A minibinder for a RelE/ParE family toxin

The site on this target, a type II toxin-antitoxin system RelE/ParE family toxin from Enterobacterales, posed a problem of mixed chemistry. A strand with exposed backbone groups lay beside a helical surface where nonpolar side chains were interspersed with lysine and arginine. A partner had to cover the nonpolar parts while compensating any polar groups that it deprived of water.

The target sequence was: MVKVVWSKAATKQLVRIDTRYQKAIKNKVGLLTGFPLVDLDIKKLTGTETQYRLRVGDYRILFELSGKEPKILEVQEVKRRQTKTY

The starting minibinder, of 74 residues, was: MEILERIMLEIAEILRRLGYRVKKEEDDLYYFEYGLEGAEYPAVYAYVFLFDGKFYVFIGILNDFWILEIEEQQ

Folding the sequences together gives this model.
């Protein structure tokens, strides 16, 4: 099990989001206590050993694992996906 | 802003007497934590800050959190 904590930046980003989506993000992030044995839309970021992205609807949640035991999972960013050019 | 700073100083004094560590992170943001002896991370932590004219309290307990939003008096 990991301990889930929120960074200053992620907290400030979260309060800017509509409360309906805040609840969805809270629920999914809460499940990360079981990381890595979770059924969530998670991808490890290329070029890092410790950074991951969780997708919740149109939002991407960046988190990083650190520490030894218990490992700390810190939510570092919560950002809405911007329009992409395809 | 002045109202936030005054409130924060009063809260900080009370929490320090109760054993909390209090740190001013930014001009408009304070961080509070309370830890058990020997723990790598605090049992309770909070960010208290002003954004867009509103007073926010993010409180983290265990692996969960709560957000309180308080508007300034009109």
């Amino acid at each position: 099990m990991v301990k889930v904590v929120w960074s200053k930046a992620a907290t400030k980003q979260l309060v800017r989001i509509d409360t309906r989506y805040q609840k969805a993000i809270k629920n999914k992030v809460g499940l990360l206590t079981g990381f890595p044995l979770v059924d969530l839309d998670i991808k490890k970021l290329t070029g890092t050993e410790t950074q991951y992205r969780l997708r919740v609807g149109d939002y991407r949640i960046l988190f990083e694992l650190s520490g030894k035991e218990p490992k700390i999972l810190e939510v570092q960013e919560v950002k809405r996906r911007q329009t992409k050019t395809y | 802003m002045e109202i936030l700073e005054r409130i924060m100083l009063e809260i900080a004094e009370i929490l320090r007497r109760l054993g909390y560590r209090v740190k001013k992170e930014e001009d408009d943001l304070y961080y509070f934590e309370y830890g058990l002896e020997g723990a790598e991370y605090p049992a309770v932590y909070a960010y208290v800050f002003l954004f867009d004219g509103k007073f926010y309290v993010f409180i983290g307990i265990l692996n969960d959190f709560w957000i309180l939003e308080i508007e300034e008096q009109q």

The binder presented a sheet to the target strand containing V4, V5 and W6, and to the helical residues K8, T11, K12, L14, V15, R16 and K26. All structures and outcomes were computed rather than measured, with each effect judged by comparing modelled interfaces. Each trial altered the parent sequence, meaning the best binder to that point, and its substitutions were carried forward only if the variant ranked higher.

1. L29→W with Y45→V was predicted to weaken binding greatly. In the parent sequence, L29 on the second strand lay against target K8 and K12, while Y45 on the third strand touched target V5 and hydrogen-bonded to the backbone of W6. The variant could not be placed reliably on the target. Valine cannot supply that side-chain hydrogen bond, and tryptophan may have crowded the lysines, but their shares of the loss could not be separated.

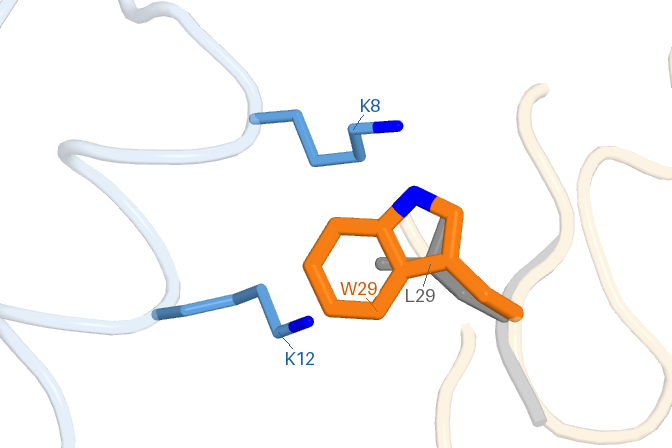
L29→W near target K8 and K12, with the variant laid onto the parent's pose, the old side chain gray, the new one orange and target residues blue. Each close-up shows one of several predicted models, with close polar atoms joined by dashes; the discussion ignores those that don't recur across predictions.

2. For E25→Q with Y45→F, the predicted effect was negative. E25, on the binder's first strand, had formed a salt bridge with target K8, which the neutral glutamine only grazed. Phenylalanine at position 45 rested against target V5 and W6 but lacked the hydroxyl that had bonded to the W6 backbone. Both substitutions nearly preserved shape, so the loss of one or both polar interactions was the likely cost.

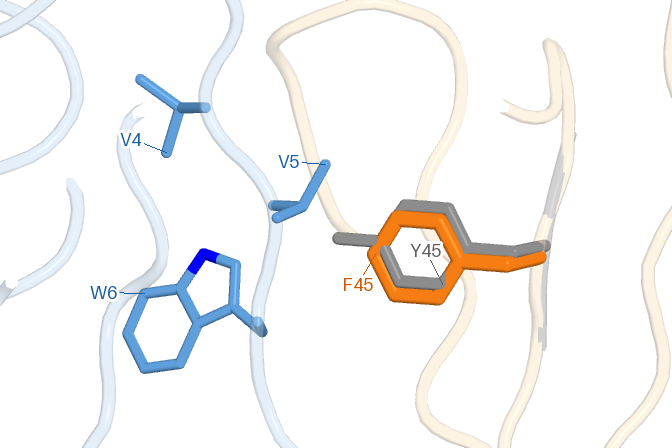
Y45→F beside target V4, V5 and W6.

3. E2→S, G35→F and F51→D were together expected to help, and the variant became the parent sequence. Binder positions 2 and 35 lay in loops and made no lasting contact with the target before or after. On the third strand, F51 had leaned on target R16, and aspartate replaced that contact with a salt bridge. Pairing a carboxylate with the positive guanidinium group was the most plausible source of the gain, although this substitution was not tested alone.

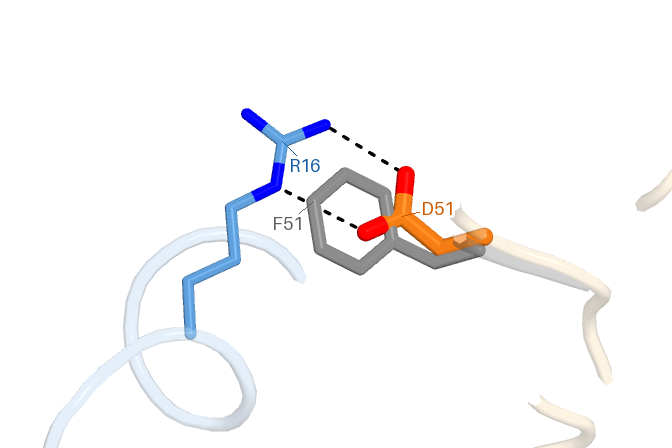
F51→D beside target R16.

4. The variant carrying Y47→S, D51→E and N63→Y was expected to be a much weaker binder. Y47, on the binder's third strand, had hydrogen-bonded to the backbone of target W6 and K8 while contacting S7, K8 and T11. The binder's loop residue N63 had bonded to the backbone of target V4, and D51 had paired with target R16. No dependable arrangement emerged for the variant. Glutamate preserved the charge, so suspicion fell mainly on the short serine and the bulky tyrosine, each replacing a partner of the target backbone.

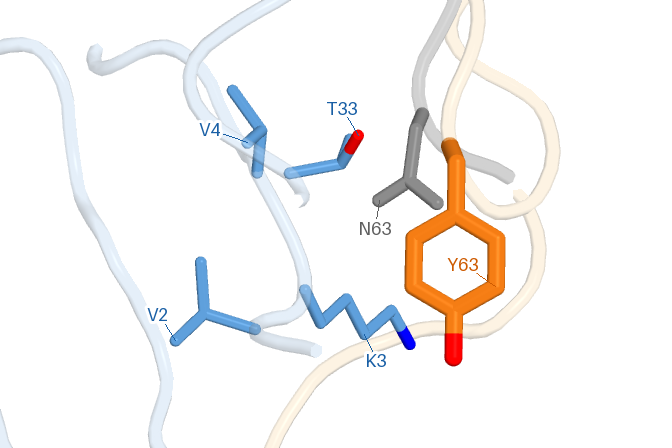
N63→Y with target V2, K3, V4 and T33.

5. N63→K with I67→F was expected to hurt severely. Lysine retained the loop's contact with target T33 but lost those with K3 and the V4 backbone. On the binder's fifth strand, I67 had fitted against target L14 and V15, whereas phenylalanine met V15 and Q22. The salt bridge between binder D64 and target K26 also disappeared, suggesting that the disturbance spread beyond the substituted side chains.

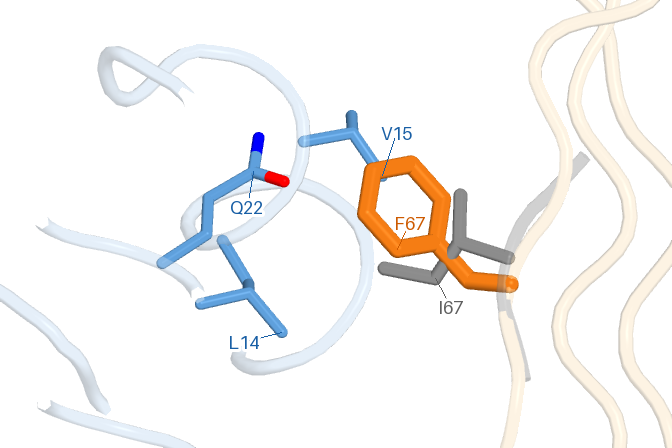
I67→F with target L14, V15 and Q22.

6. The predicted effect of F49→Q with N63→L was strongly negative. From the binder's third strand, F49 had covered target T11, K12 and V15, a helical patch offering methyl and methylene groups to its ring. The variant's position on the target was uncertain, so new contacts could not be assigned. Glutamine probably suited that patch poorly, and leucine, though close to asparagine in size, had no amide to offer the backbone of target V4.

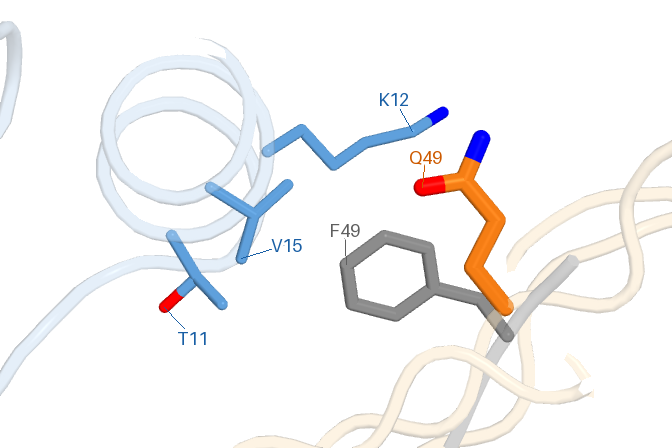
F49→Q near target T11, K12 and V15, with the variant superimposed on the parent's pose.

7. Combining E25→D, F58→Y and F65→M was predicted to weaken binding sharply. F58, on the binder's fourth strand, had contacted target W6 and T11, and F65, on the fifth, had contacted target W6, L14 and K26. No trustworthy model of the new complex resulted. An added hydroxyl and a lost ring may have spoiled the nonpolar packing around the tryptophan, while the shorter acid at binder position 25 may have reached target K8 less easily.

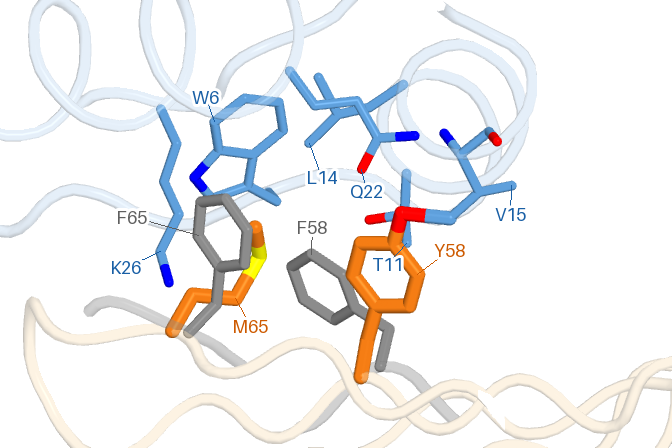
F65→M and F58→Y with target W6, T11, L14, V15, Q22 and K26.

8. With N63→L and F65→I, the design was expected to be a far weaker binder. Leucine still touched target T33 but gave up K3 and the hydrogen bond to V4. Isoleucine stayed against target W6 and K26, and its backbone kept a hydrogen bond to K26, but it no longer reached L14. The result suggested that nonpolar bulk was insufficient: the amide, the reach of the ring, or both mattered.

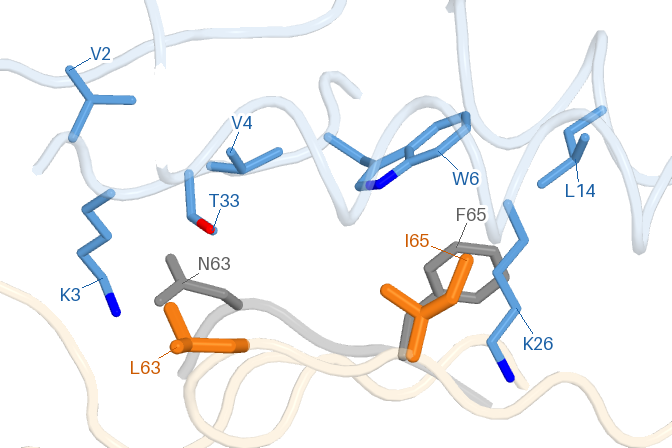
F65→I and N63→L among target residues including K3, V4, W6, L14, K26 and T33.

9. F58→I, L62→D and N63→L had a large negative predicted effect. In the parent sequence, F58 lay against target W6 and T11, the loop residue L62 only brushed target V4, and N63 bonded to that valine's backbone. The variant found no well-defined position. Reduced cover for the tryptophan and removal of the amide were plausible causes, and a new charge beside the target strand may have added to the cost.

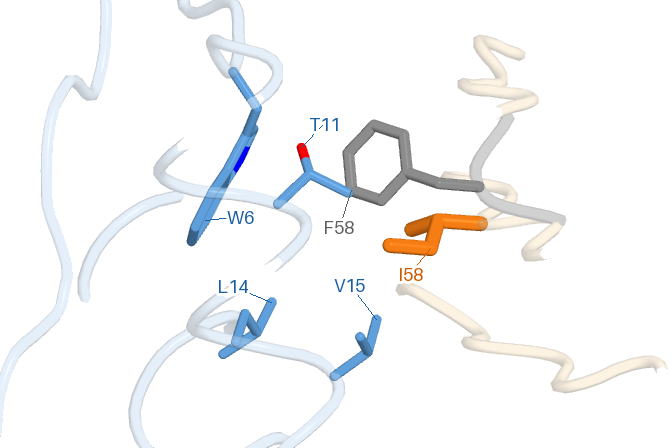
F58→I with target W6, T11, L14 and V15.

10. L29→D with Y45→S was expected to hurt greatly. Aspartate exchanged leucine's contact with target K8 for salt bridges to K8 and K12, while serine lost the tyrosine's hold on target V5 and W6. Elsewhere, binder E26 lost its bridges to those same lysines, and binder Y47 lost its bond to the target W6 backbone. The new acid thus appeared to take over existing partners, with little net benefit, as attachment to the target strand deteriorated.

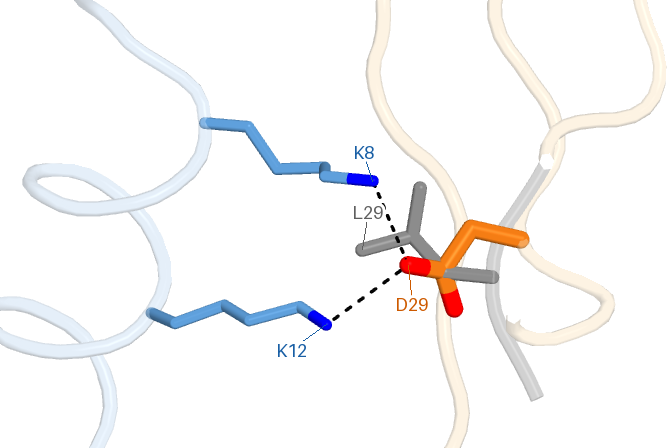
L29→D beside target K8 and K12.

11. E26→K, L29→F and D51→E were jointly predicted to weaken binding. Reversing the charge at position 26, on the binder's first strand, removed the salt bridges to target K8 and K12, although the new phenylalanine lay against both. Glutamate at position 51 kept the bridge to target R16 and touched V15, and binder D52 gained a bridge to that arginine too. These additions were probably outweighed by placing a positive side chain where the lysines had found an acid.

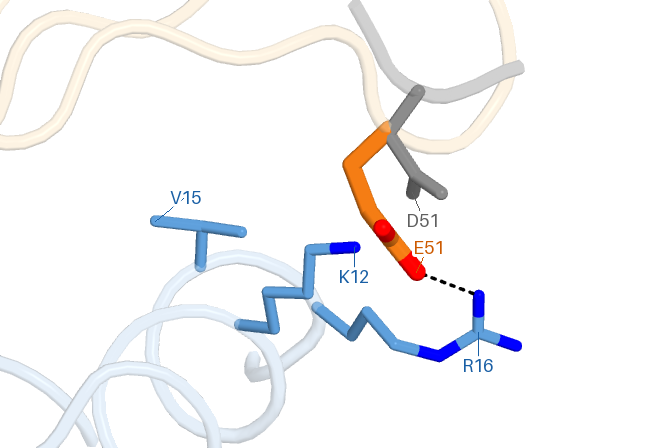
D51→E with target K12, V15 and R16.

12. For A46→G with Q73→P, the predicted effect was positive, and both entered the parent sequence. Binder position 46 lay on the third strand, between Y45 and Y47, and position 73 lay in a loop near the chain's end. Neither engaged the target consistently in either form, so the contacts did not explain the improvement.

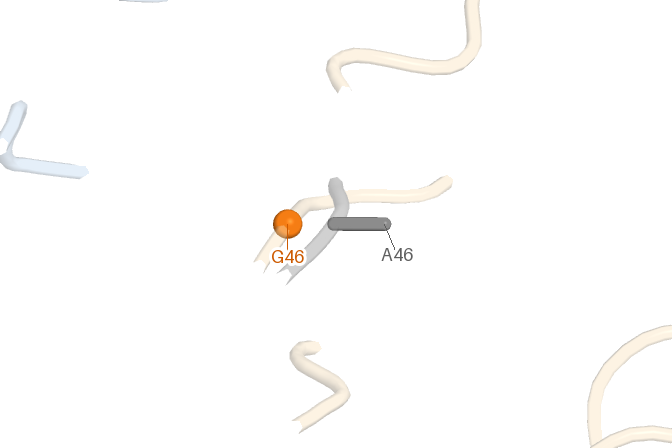
A46→G, with no target residue near enough to be drawn.

13. L29→F, Y47→E and D51→L gave what was expected to be a much weaker binder. Phenylalanine contacted target K8 and K12, as leucine had. Glutamate at position 47 hydrogen-bonded to target T11 but abandoned the backbone of W6 and K8 and the packing against S7 and K8. Leucine at position 51 touched target K12 and R16 without pairing charges, though binder D52 took up a bridge to the arginine. Loss of the tyrosine seemed the least compensated change, and hence the likeliest cause.

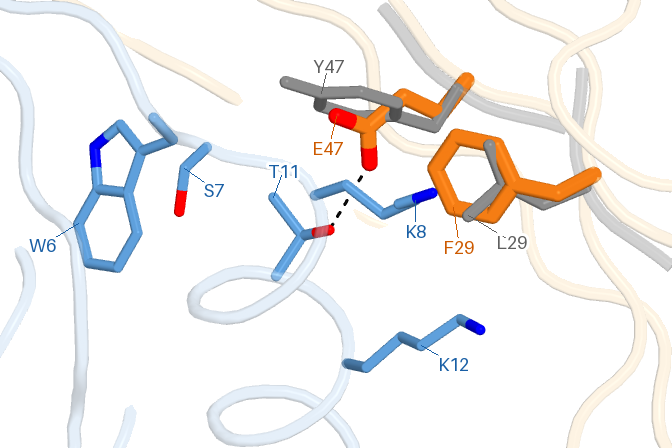
Y47→E and L29→F with target W6, S7, K8, T11 and K12.

14. A12→P, L29→M and F55→L were predicted to strengthen binding and were carried forward. Binder positions 12, in the first helix, and 55, on the fourth strand, had no persistent target contact before or after. Methionine lay against target K8 and K12 just as leucine had. Its flexible chain may have fitted their methylene groups better, but the unchanged contacts left the source of the gain unresolved.

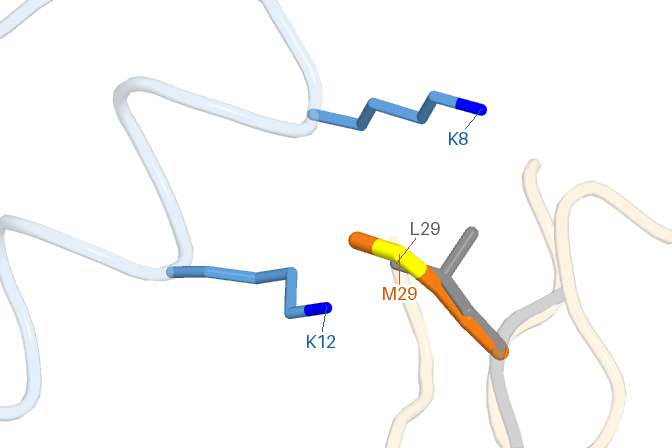
L29→M beside target K8 and K12.

15. Y41→M, F49→N and F58→R were expected to hurt badly. Y41, in a binder loop, had rested on target K3, P70 and I72, while the two phenylalanines had between them covered target W6, T11, K12 and V15. With all three rings removed, the binder could not be positioned with confidence. Arginine seemed especially ill suited, since it brought positive charge to a nonpolar patch on an already basic surface, but its effect was not isolated.

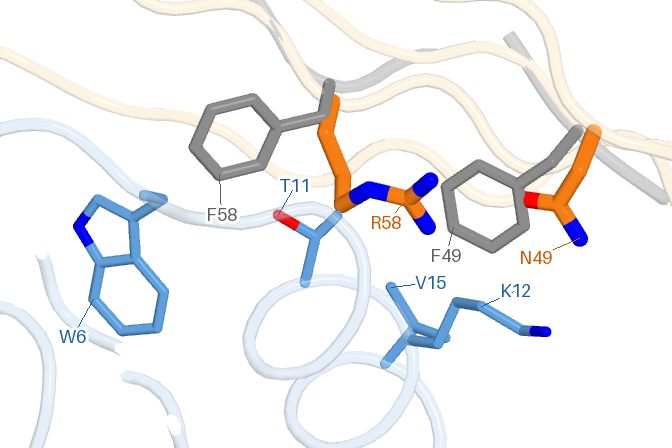
F58→R and F49→N near target W6, T11, K12 and V15, with the variant overlaid on the parent's pose.

16. The predicted effect of D51→E, N63→W and F65→E was strongly negative. Glutamate at position 51 bridged target K12 as well as R16. Tryptophan, however, kept only the contact with target T33, losing K3 and V4. Glutamate at position 65 retained the contact with target W6 and the backbone hydrogen bond to K26, but ceased to pack against L14 and K26. Binder D64 lost its bridge to target K26, while binder Y41 gained a bond to the backbone of target P70. Damage around binder positions 63 to 65 apparently exceeded the gains elsewhere.

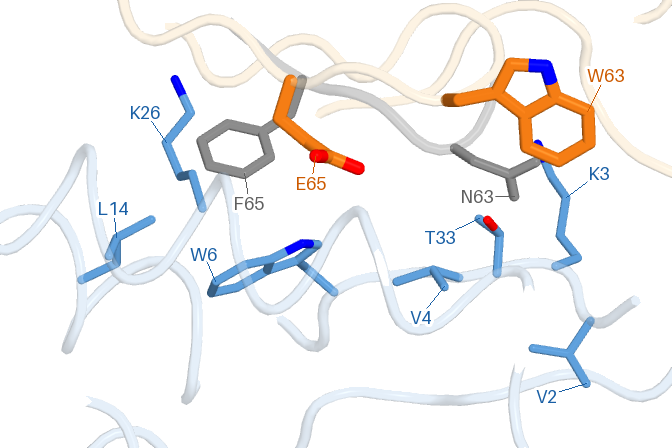
F65→E and N63→W among target residues including K3, V4, W6, L14, K26 and T33.

17. M29→Y, Y41→W and D51→W were predicted to weaken binding. Tyrosine at position 29 still met target K8 and K12, although binder E25 stopped packing against the former. Tryptophan at position 41 kept target K3 and I72 but lost P70, and tryptophan at position 51 lay on target R16 in place of the salt bridge. The outcome agreed with trial 3 in suggesting that the arginine was better served by an acid than by a ring, though the other substitutions could have contributed.

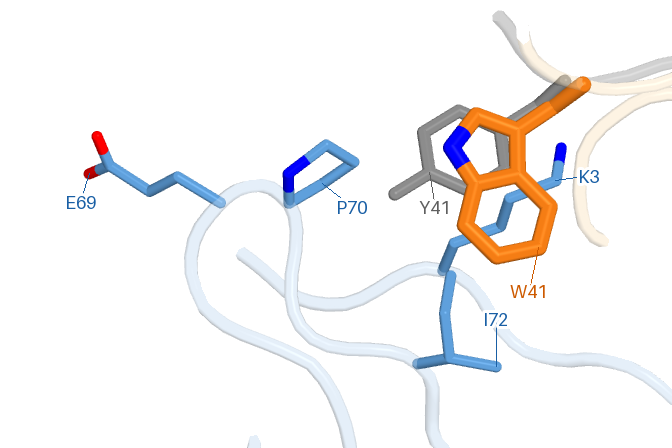
Y41→W with target K3, E69, P70 and I72.

The best design overall was that of trial 14, which was expected to be a much stronger binder than the starting sequence. It carried E2→S, A12→P, L29→M, G35→F, A46→G, F51→D, F55→L and Q73→P.

Its sequence was: MSILERIMLEIPEILRRLGYRVKKEEDDMYYFEYFLEGAEYPAVYGYVFLDDGKLYVFIGILNDFWILEIEEPQ

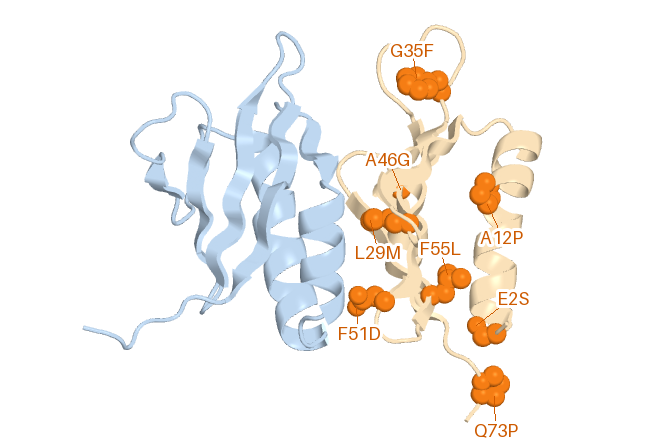
The whole final complex, with the target pale blue, the binder pale orange and the side chains that differ from the start as orange spheres.

The predictions favored a binder that supplied hydrogen bonds to the target strand, nonpolar cover to the adjoining surface and acids to the surrounding basic residues. Binder Y45, Y47 and N63 served the first purpose, their hydroxyl and amide groups engaging the backbone of target V4, W6 and K8. Binder F49, Y56, F58, F65 and I67 covered target W6, T11, L14 and V15, with binder Y41 extending the interface to target K3, P70 and I72. Among the binder's acids, E25 faced target K8, E26 faced target K8 and K12, D51 faced target R16 and D64 faced target K26. Methionine or leucine at binder position 29 accommodated the lysine stems.

The predictions disfavored variants that removed the partners of the target backbone, made the central rings smaller or more polar, or reversed the charge of an acid facing the lysines, even when new salt bridges formed elsewhere. Because every trial combined substitutions, these preferences were better supported as a pattern than at any single position.